# Computational notebook: a nanobody against COX assembly mitochondrial protein

Target, COX assembly mitochondrial protein: MDARGCERLHRALIECHRRVPSDLARASACRHLNSALAQCLVSEVCPDESEAVRSLCASGGTDLKRSQCRQAQLDLSVCLASHQRD
Starting nanobody (VHH): QVQLVESGGGLVQAGGSLRLSCAASGSIGDMIEAGWYRQAPGKQRELVAVIINGTEPVYADSVEGRSTISSDNAKNTVYLQLSSLKPEDTAVYYCNALALGVELTKLLANYWGQGTQVTVSS

Structure prediction before any mutation:
Amino acid sequence: MDARGCERLHRALIECHRRVPSDLARASACRHLNSALAQCLVSEVCPDESEAVRSLCASGGTDLKRSQCRQAQLDLSVCLASHQRD
Amino acid sequence: QVQLVESGGGLVQAGGSLRLSCAASGSIGDMIEAGWYRQAPGKQRELVAVIINGTEPVYADSVEGRSTISSDNAKNTVYLQLSSLKPEDTAVYYCNALALGVELTKLLANYWGQGTQVTVSS
């Protein structure tokens, strides 16, 4: 369910990989699709954690703000690492 | 099935250093996120370090200043350098990577290694 909205980006990335036969060249040639799909999937599977990163890491700030941003990033990583079990 | 394989663990004296490596046993998609976790006996698994594509590495407070995570995307390999090791760093260290799926029916592939033991003696 969560990944359904990102399916068009996924298909575009697979097509990009087919058109670019070199593994070295794919990292550059398909970079924007890779980034777009990654952002889409992160927001679909870990929405609360993704929003926390977006809001807490938007700009530099106080030491407290930077600490909250770091914690939000760690929380997102834990969520992403555990998602496959669902 | 593709798995992550950790290496570089072992027995080391306090104050020493280790470099852990994590590589996929086969082809995986482009990595979105890679990280290291550890689990000491009787404790829950905890995050050690993570690198998300396009961002600076993030470290748990317990290892900040004593560890460095890095990746070689061309080899789909992740490294964790640990220094100034303490007995409380003793644990099984697990590598984790989240990659973009290569099949239309699975958009994300989450990989875990089986772990490598790090033992720090006083």

Residues are numbered sequentially along each chain as shown, so nanobody positions may not match standard antibody schemes. The structures and the binding outcomes alike are computed predictions; nothing here was measured.

The site lies mostly on target helices, with a loop at Q84 and R85. Its greasy part includes L13, I14, L37, A38, L41, V42, V45, L74, L80 and A81. Around it sit polar or charged residues: H10, H17, N34, R70, Q73, S77 and H83.

In the starting model, the binder's CDR3 covers much of this surface. L100 rests on L13, N34 and L37, L107 reaches A3, H10 and L41, and L108 sits against L41 and V45. The N110 side chain hydrogen-bonds to the backbone of A81. CDR1 contributes I32 against A38, CDR2 places V58 over R70, Q73 and L74, and framework E64 forms a salt bridge with R70.

Each variant below was built on the best design so far and compared with it.

## L98N

L98, in CDR3, packed against target L80. The mutation swapped a greasy side chain for a polar one. Incorporating L98N was predicted not to alter affinity, and the mutation was not carried forward. N98 had no reliably modelled position, so the contacts do not show how the loss of leucine was offset.

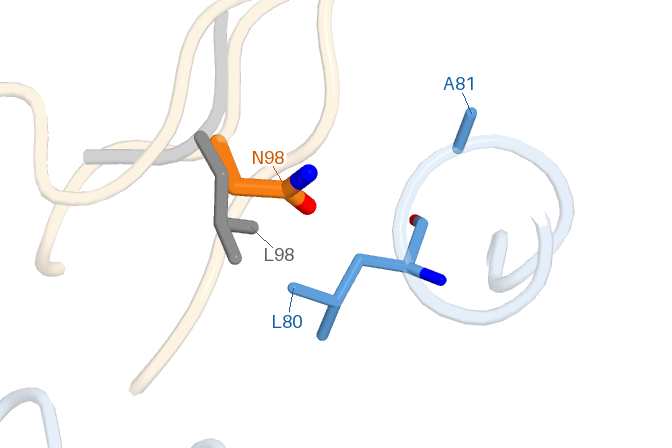
Close-up of L98N, with the old side chain in gray, the new one in orange, and target residues L80 and A81 in blue. Throughout, dashed lines are the polar contacts of just the one model drawn; the text follows the consensus of the predictions, so the two can differ.

## A109N

A109, near the end of CDR3, made only marginal contact with target Q84. The mutation put a larger, polar side chain there. When A109N was introduced into the best design so far, predicted binding to the target improved, and N109 was carried forward. The contacts do not explain the gain: N109 held no lasting contact with the target, and neighboring L108 lost its packing on V45.

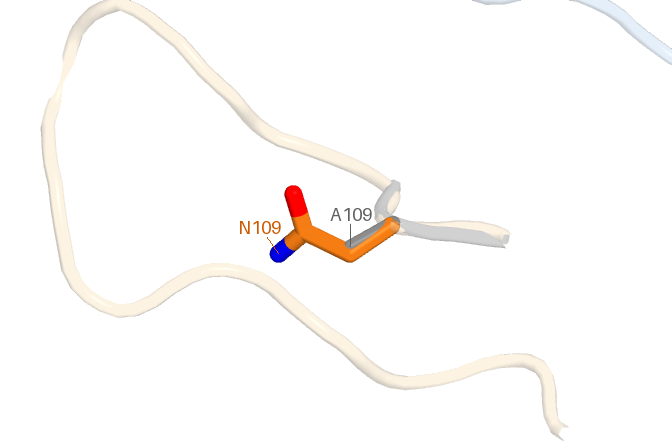
Close-up of A109N, where no target residue is close enough to be drawn.

## V102I

V102, in CDR3, grazed target H17. Isoleucine is slightly larger and equally greasy. Entry for V102I, standing against the best design so far: predicted to match it. V102 was kept. I102 did pack on H17, but the modest extra surface probably added too little to matter.

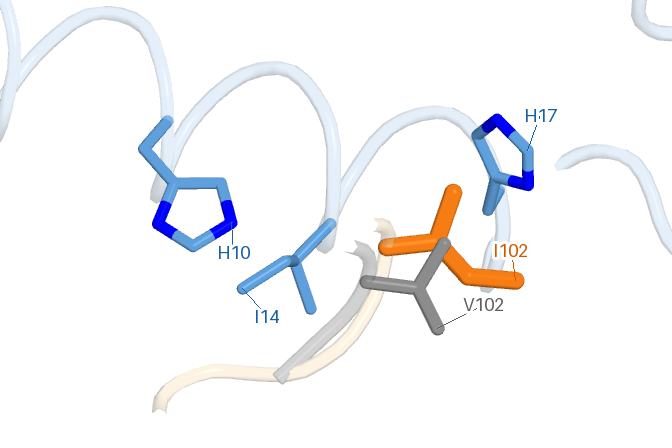
Close-up of V102I, with target residues H10, I14 and H17.

## Y59V + T105Q

Y59, in CDR2, made a hydrogen bond from its own backbone to target R70. T105, in CDR3, had no steady target contact. Within the binder, the Y59V + T105Q change was not expected to alter affinity for the target, and neither mutation was carried forward. V59 only brushed R70 and L74, and Q105 remained without a steady contact. The loss of the bond to R70 had no visible cost in this pair, though the two effects cannot be separated.

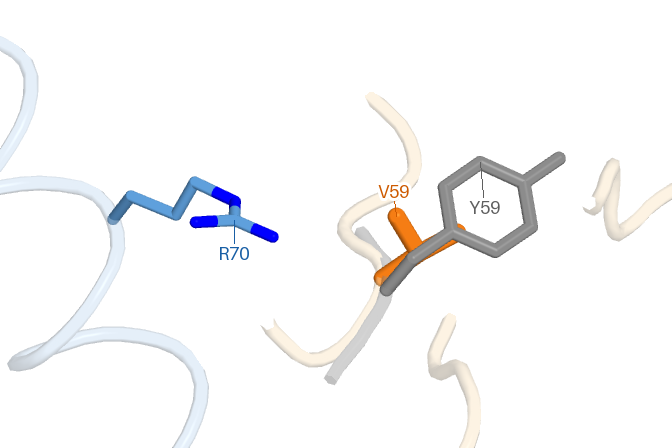
Close-up of Y59V, with target residue R70.

## N110S

N110, in CDR3, used its side chain to hydrogen-bond to the backbone of target A81 and H83. Serine is also polar, but shorter. N110S was predicted to leave the binder's hold on the target looser than in the best design so far, so N110 stayed. S110 kept the bond to A81 and packed on Q84, but the one to H83 was gone. Framework Y37 lost its contacts with S77 and A81, and W112 its packing on A81. The shorter side chain's reduced reach is a likely contributor.

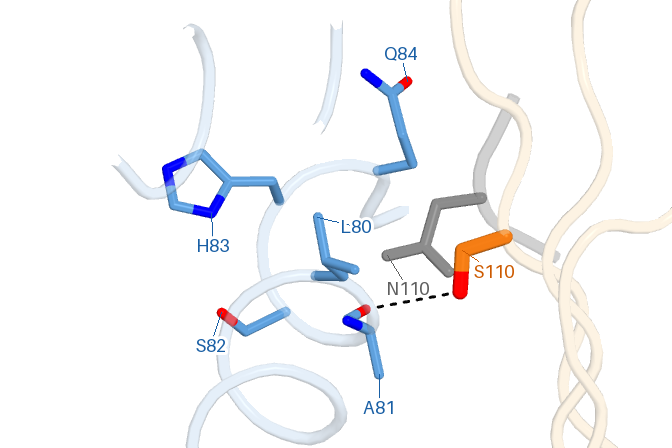
Close-up of N110S, with target residues L80, A81, S82, H83 and Q84.

## I32V

I32, in CDR1, packed on target A38. Valine is a little smaller and still greasy. The I32V variant showed unchanged predicted binding to the target, and I32 was retained. V32 still packed on A38. Elsewhere E33 and I52 gained contact with L80, and N53 with A38, while L47 lost V78 and V58 lost R70. Valine probably sufficed because it preserved the greasy contact.

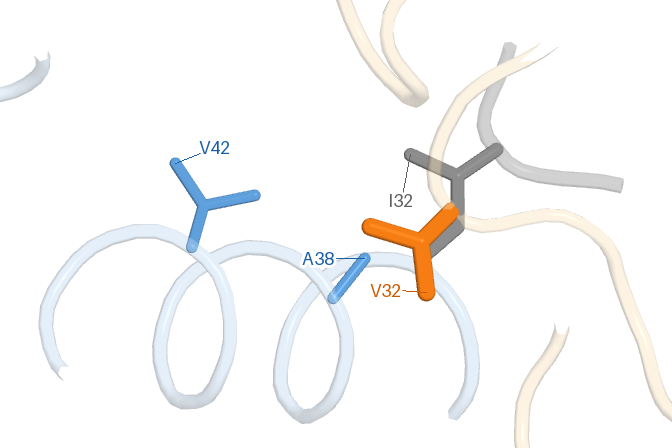
Close-up of I32V, with target residues A38 and V42.

## N110F

Here N110, with its side-chain hydrogen bonds to the backbone of target A81 and H83, was replaced by a large aromatic residue. Incorporating N110F was predicted to reduce affinity, and the mutation was dropped. The model could not place F110 with confidence. Phenylalanine's side chain cannot hydrogen-bond as asparagine's does, which probably accounts for at least part of the loss.

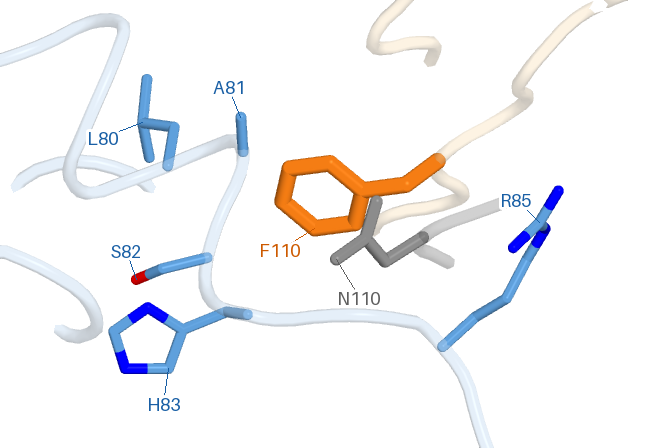
Close-up of N110F, with target residues L80, A81, S82, H83 and R85.

## T105A

T105, in CDR3, had no steady target contact, and alanine trimmed its side chain. When T105A was introduced into the best design so far, predicted binding to the target held steady, and T105 was kept. A105 was equally free of steady contact, although nearby L104 now packed on H10. A side chain that does little at the interface can plausibly be shortened without consequence.

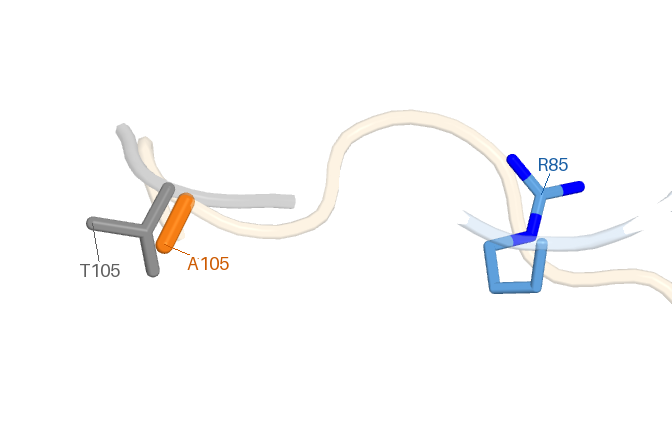
Close-up of T105A, with target residue R85.

## T55E

T55, in CDR2, lightly touched target Q73. The mutation introduced a longer, negatively charged side chain. Entry for T55E, standing against the best design so far: predicted to outperform it. E55 was carried forward alongside N109. Its own contact with Q73 remained slight. N110 gained packing on A81, while framework E64 lost its salt bridge with R70. These mixed changes do not clearly explain the improvement.

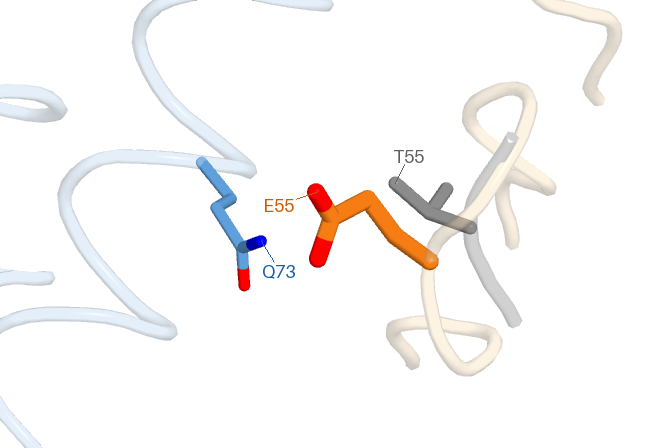
Close-up of T55E, with target residue Q73.

## L100T + L107N + N110S

All three positions are in CDR3. L100 packed on target N34, L37 and A38, and L107 on H10 and L41. N110 hydrogen-bonded through its side chain to the backbone of A81 and H83, and also packed on A81. Within the binder, the L100T + L107N + N110S change was predicted to decrease affinity for the target sharply, and none of it was kept. None of the three new side chains had a dependable modelled position. Replacing two leucines with polar residues probably weakened the greasy contact, but the separate contributions are unknown.

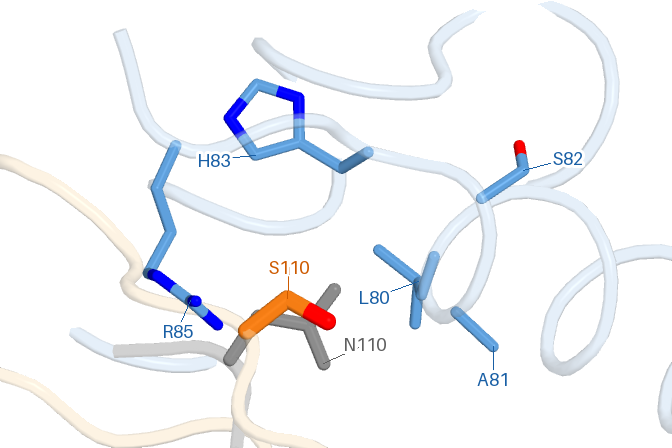
Close-up of N110S from this variant, with target residues L80, A81, S82, H83 and R85.

## V58L + K106R

V58, in CDR2, packed on target Q73 and L74. K106, in CDR3, skimmed R85. Leucine extends the greasy side chain, and arginine retains the positive charge. V58L + K106R was predicted to leave the binder's hold on the target tighter than in the best design so far, and both mutations were carried forward. L58 kept the same two partners, while R106 now lightly touched H10. Leucine's larger greasy surface may have helped against L74, but the pair does not show which mutation mattered.

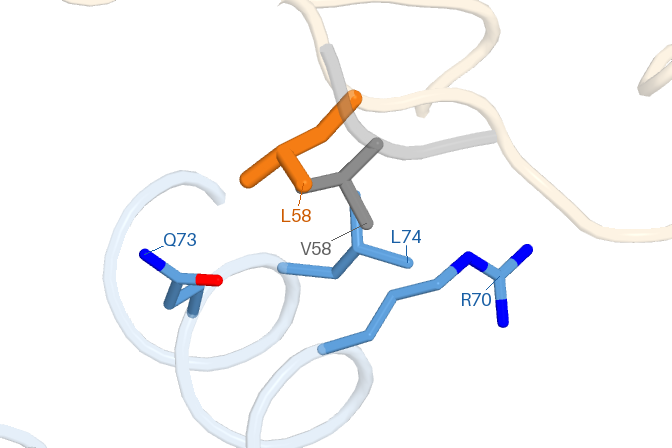
Close-up of V58L, with target residues R70, Q73 and L74.

## A34V + E103Y + N110S

A34, in CDR1, had no steady target contact. E103, in CDR3, made a hydrogen bond from its backbone to target H10. N110 hydrogen-bonded through its side chain to the backbone of A81 and packed on A81 and Q84. The A34V + E103Y + N110S variant showed improved predicted binding to the target, and all three mutations were carried forward.

V34 still made no steady contact. Y103 packed on I14 and hydrogen-bonded to H17, while S110 kept both its bond to A81 and its packing there. L108 gained V42 and V45, but D30 lost N34 and L104 lost I14. Tyrosine's mix of aromatic surface and hydrogen-bonding ability plausibly suited I14 and H17, though the trio assigns no individual credit.

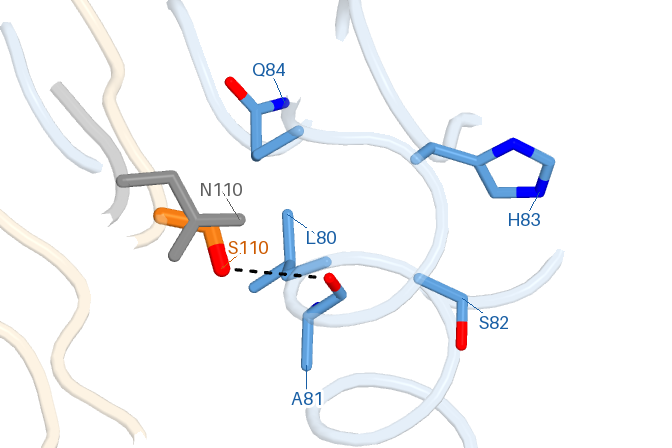
Close-up of N110S from this variant, with target residues L80, A81, S82, H83 and Q84.

## G29A

G29, in CDR1, had no steady target contact, and alanine added only a small side chain. Incorporating G29A was predicted not to alter affinity, so G29 remained. A29 also made no steady contact, consistent with a position that has little direct role at the interface.

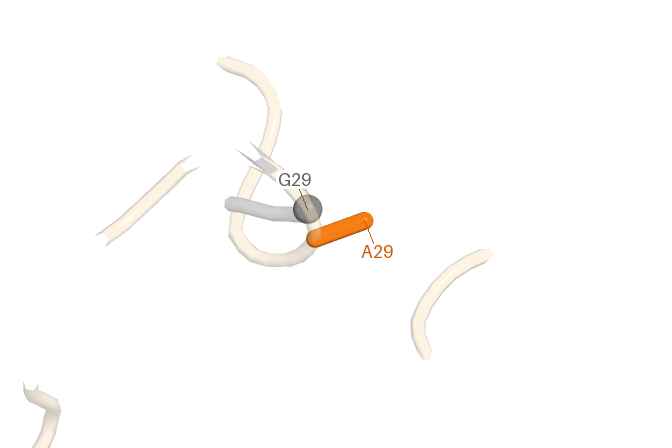
Close-up of G29A, where no target residue is close enough to be drawn.

## I32M + L108H

I32 packed on target A38, and L108, in CDR3, on L41, V42 and V45. When I32M + L108H was introduced into the best design so far, predicted binding to the target declined greatly, and both mutations were rejected. M32 still packed on A38. H108 held V45, added H83 and hydrogen-bonded to the backbone of L80, but lost L41 and V42. Y103 also lost its bond to H17, while E64 regained its salt bridge with R70. Polar histidine probably fits this greasy patch less well than leucine, although the pair leaves the blame unassigned.

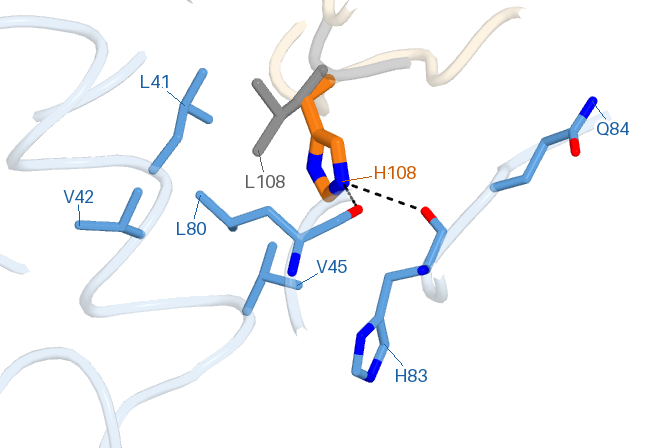
Close-up of L108H, with target residues L41, V42, V45, L80, H83 and Q84.

## E33S + R106H + L108Y

E33, in CDR1, hydrogen-bonded to and packed on target S77. R106 used its side chain to hydrogen-bond to the backbone of R85 and packed there too. L108 covered L41, V42 and V45. Entry for E33S + R106H + L108Y, standing against the best design so far: predicted to underperform it by a wide margin. All three mutations were dropped.

S33 merely grazed L80. H106 packed on R85 and D86 without the former hydrogen bond. Y108 kept L41 and V45, reached R85 and D86, and hydrogen-bonded to the backbone of Q84, but lost V42. The new polar contacts evidently did not compensate in the prediction, and the damage cannot be divided among the mutations.

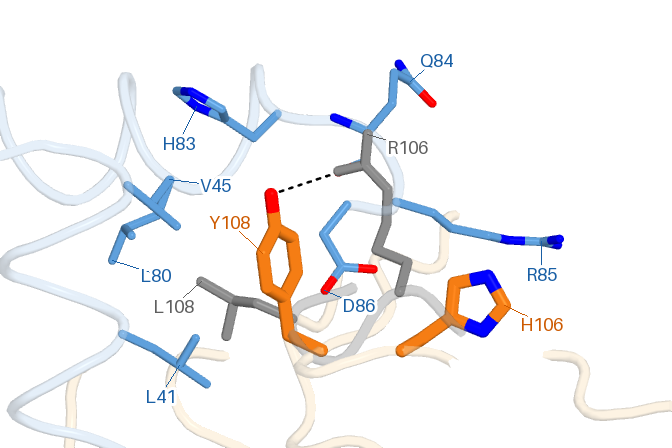
Close-up of L108Y and R106H, with target residues L41, V45, L80, H83, Q84, R85 and D86.

## E33S + N109Y

E33 again began with its hydrogen bond and packing on target S77, while N109 had no steady target contact. Within the binder, the E33S + N109Y change was predicted to decrease affinity for the target, so E33 and N109 stayed. S33 lost S77, and Y109 only skimmed Q84. L108 lost V42, and binder R45 came near the like-charged R85. That repulsion may have contributed, but the pair does not isolate a cause.

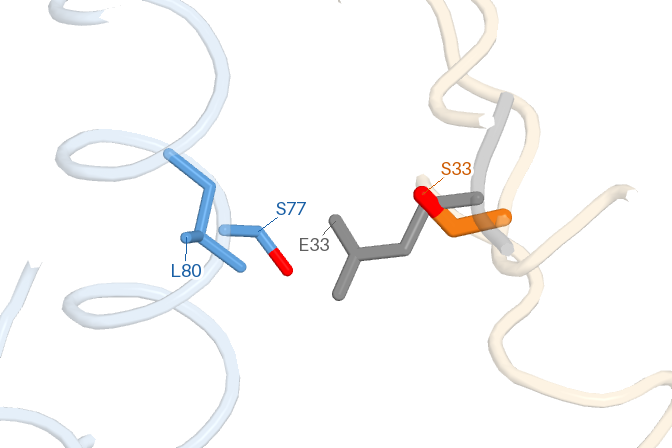
Close-up of E33S, with target residues S77 and L80.

## N53K

N53, in CDR2, had no steady target contact. Lysine brought a longer, positively charged side chain. N53K was predicted to leave the binder's hold on the target as it was in the best design so far, and N53 was retained. K53 found no steady partner either, so the added charge probably had little to act on.

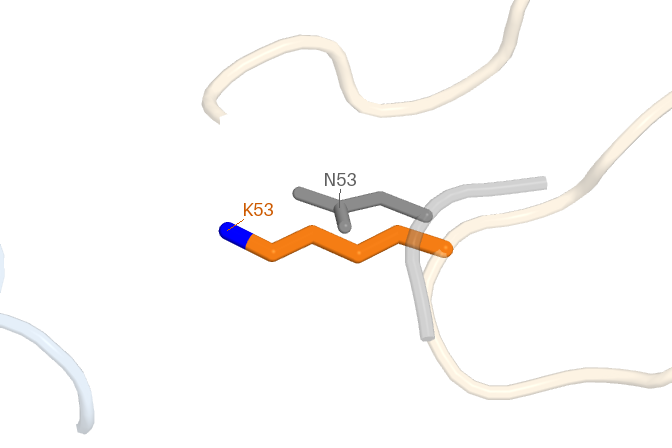
Close-up of N53K, where no target residue is close enough to be drawn.

## E33T

E33 hydrogen-bonded to and packed on target S77. Threonine is shorter and uncharged. The E33T variant showed unchanged predicted binding to the target, and E33 was kept. T33 had no steady contact, but R106 gained a side-chain hydrogen bond to the backbone of H83. That new bond may have offset the loss at S77.

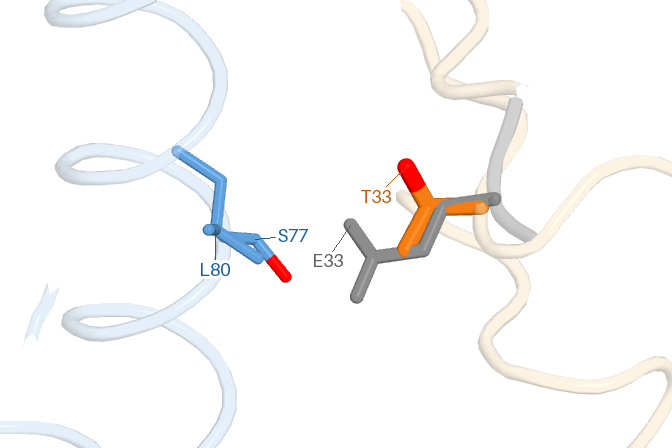
Close-up of E33T, with target residues S77 and L80.

## The final design

The overall best was the variant that introduced A34V + E103Y + N110S, which also carried A109N, T55E and V58L + K106R from earlier steps. It was predicted to bind far better than the starting design, with moderate confidence in its modelled interface.

Final nanobody: QVQLVESGGGLVQAGGSLRLSCAASGSIGDMIEVGWYRQAPGKQRELVAVIINGEEPLYADSVEGRSTISSDNAKNTVYLQLSSLKPEDTAVYYCNALALGVYLTRLLNSYWGQGTQVTVSS

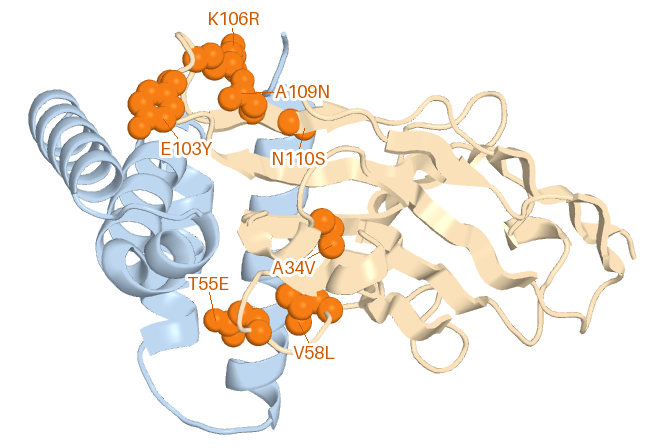
The whole final complex, with the target in pale blue, the binder in pale orange, and side chains that differ from the start as orange spheres.

## What this target wants from a binder

The predictions favor a greasy CDR3 core: L100 against N34, L37 and A38, L107 against H10 and L41, and L108 against L41, V42 and V45. Polar replacements at these positions, and tyrosine at 108, appeared only in variants predicted to be much weaker. Each came with other mutations, so the warning is strong but not isolated. Not every leucine was equally sensitive, since L98N was predicted to be neutral.

At 32, a compact greasy residue suits A38, with isoleucine and valine predicted to be equivalent. Leucine at 58 is favored over Q73 and L74, and arginine at 106 beside R85, but these two improved the design only as a pair. Tyrosine at 103 is a promising partner for I14 and H17, with its credit likewise shared.

Position 110 favors a small polar side chain that can bond to the backbone of A81. Asparagine was better than serine in the early design, yet serine belonged to the later improved trio, so the choice appears to depend on its surroundings. Phenylalanine is best avoided there.

E55 and N109 were each favored on their own, though their contacts do not reveal why. The E33 contact with S77 seems dispensable when threonine replaces it, but serine was tested only in weaker combinations. Overall, the predictions favor protecting the greasy core and the polar anchor at A81 before seeking new contacts at the edge.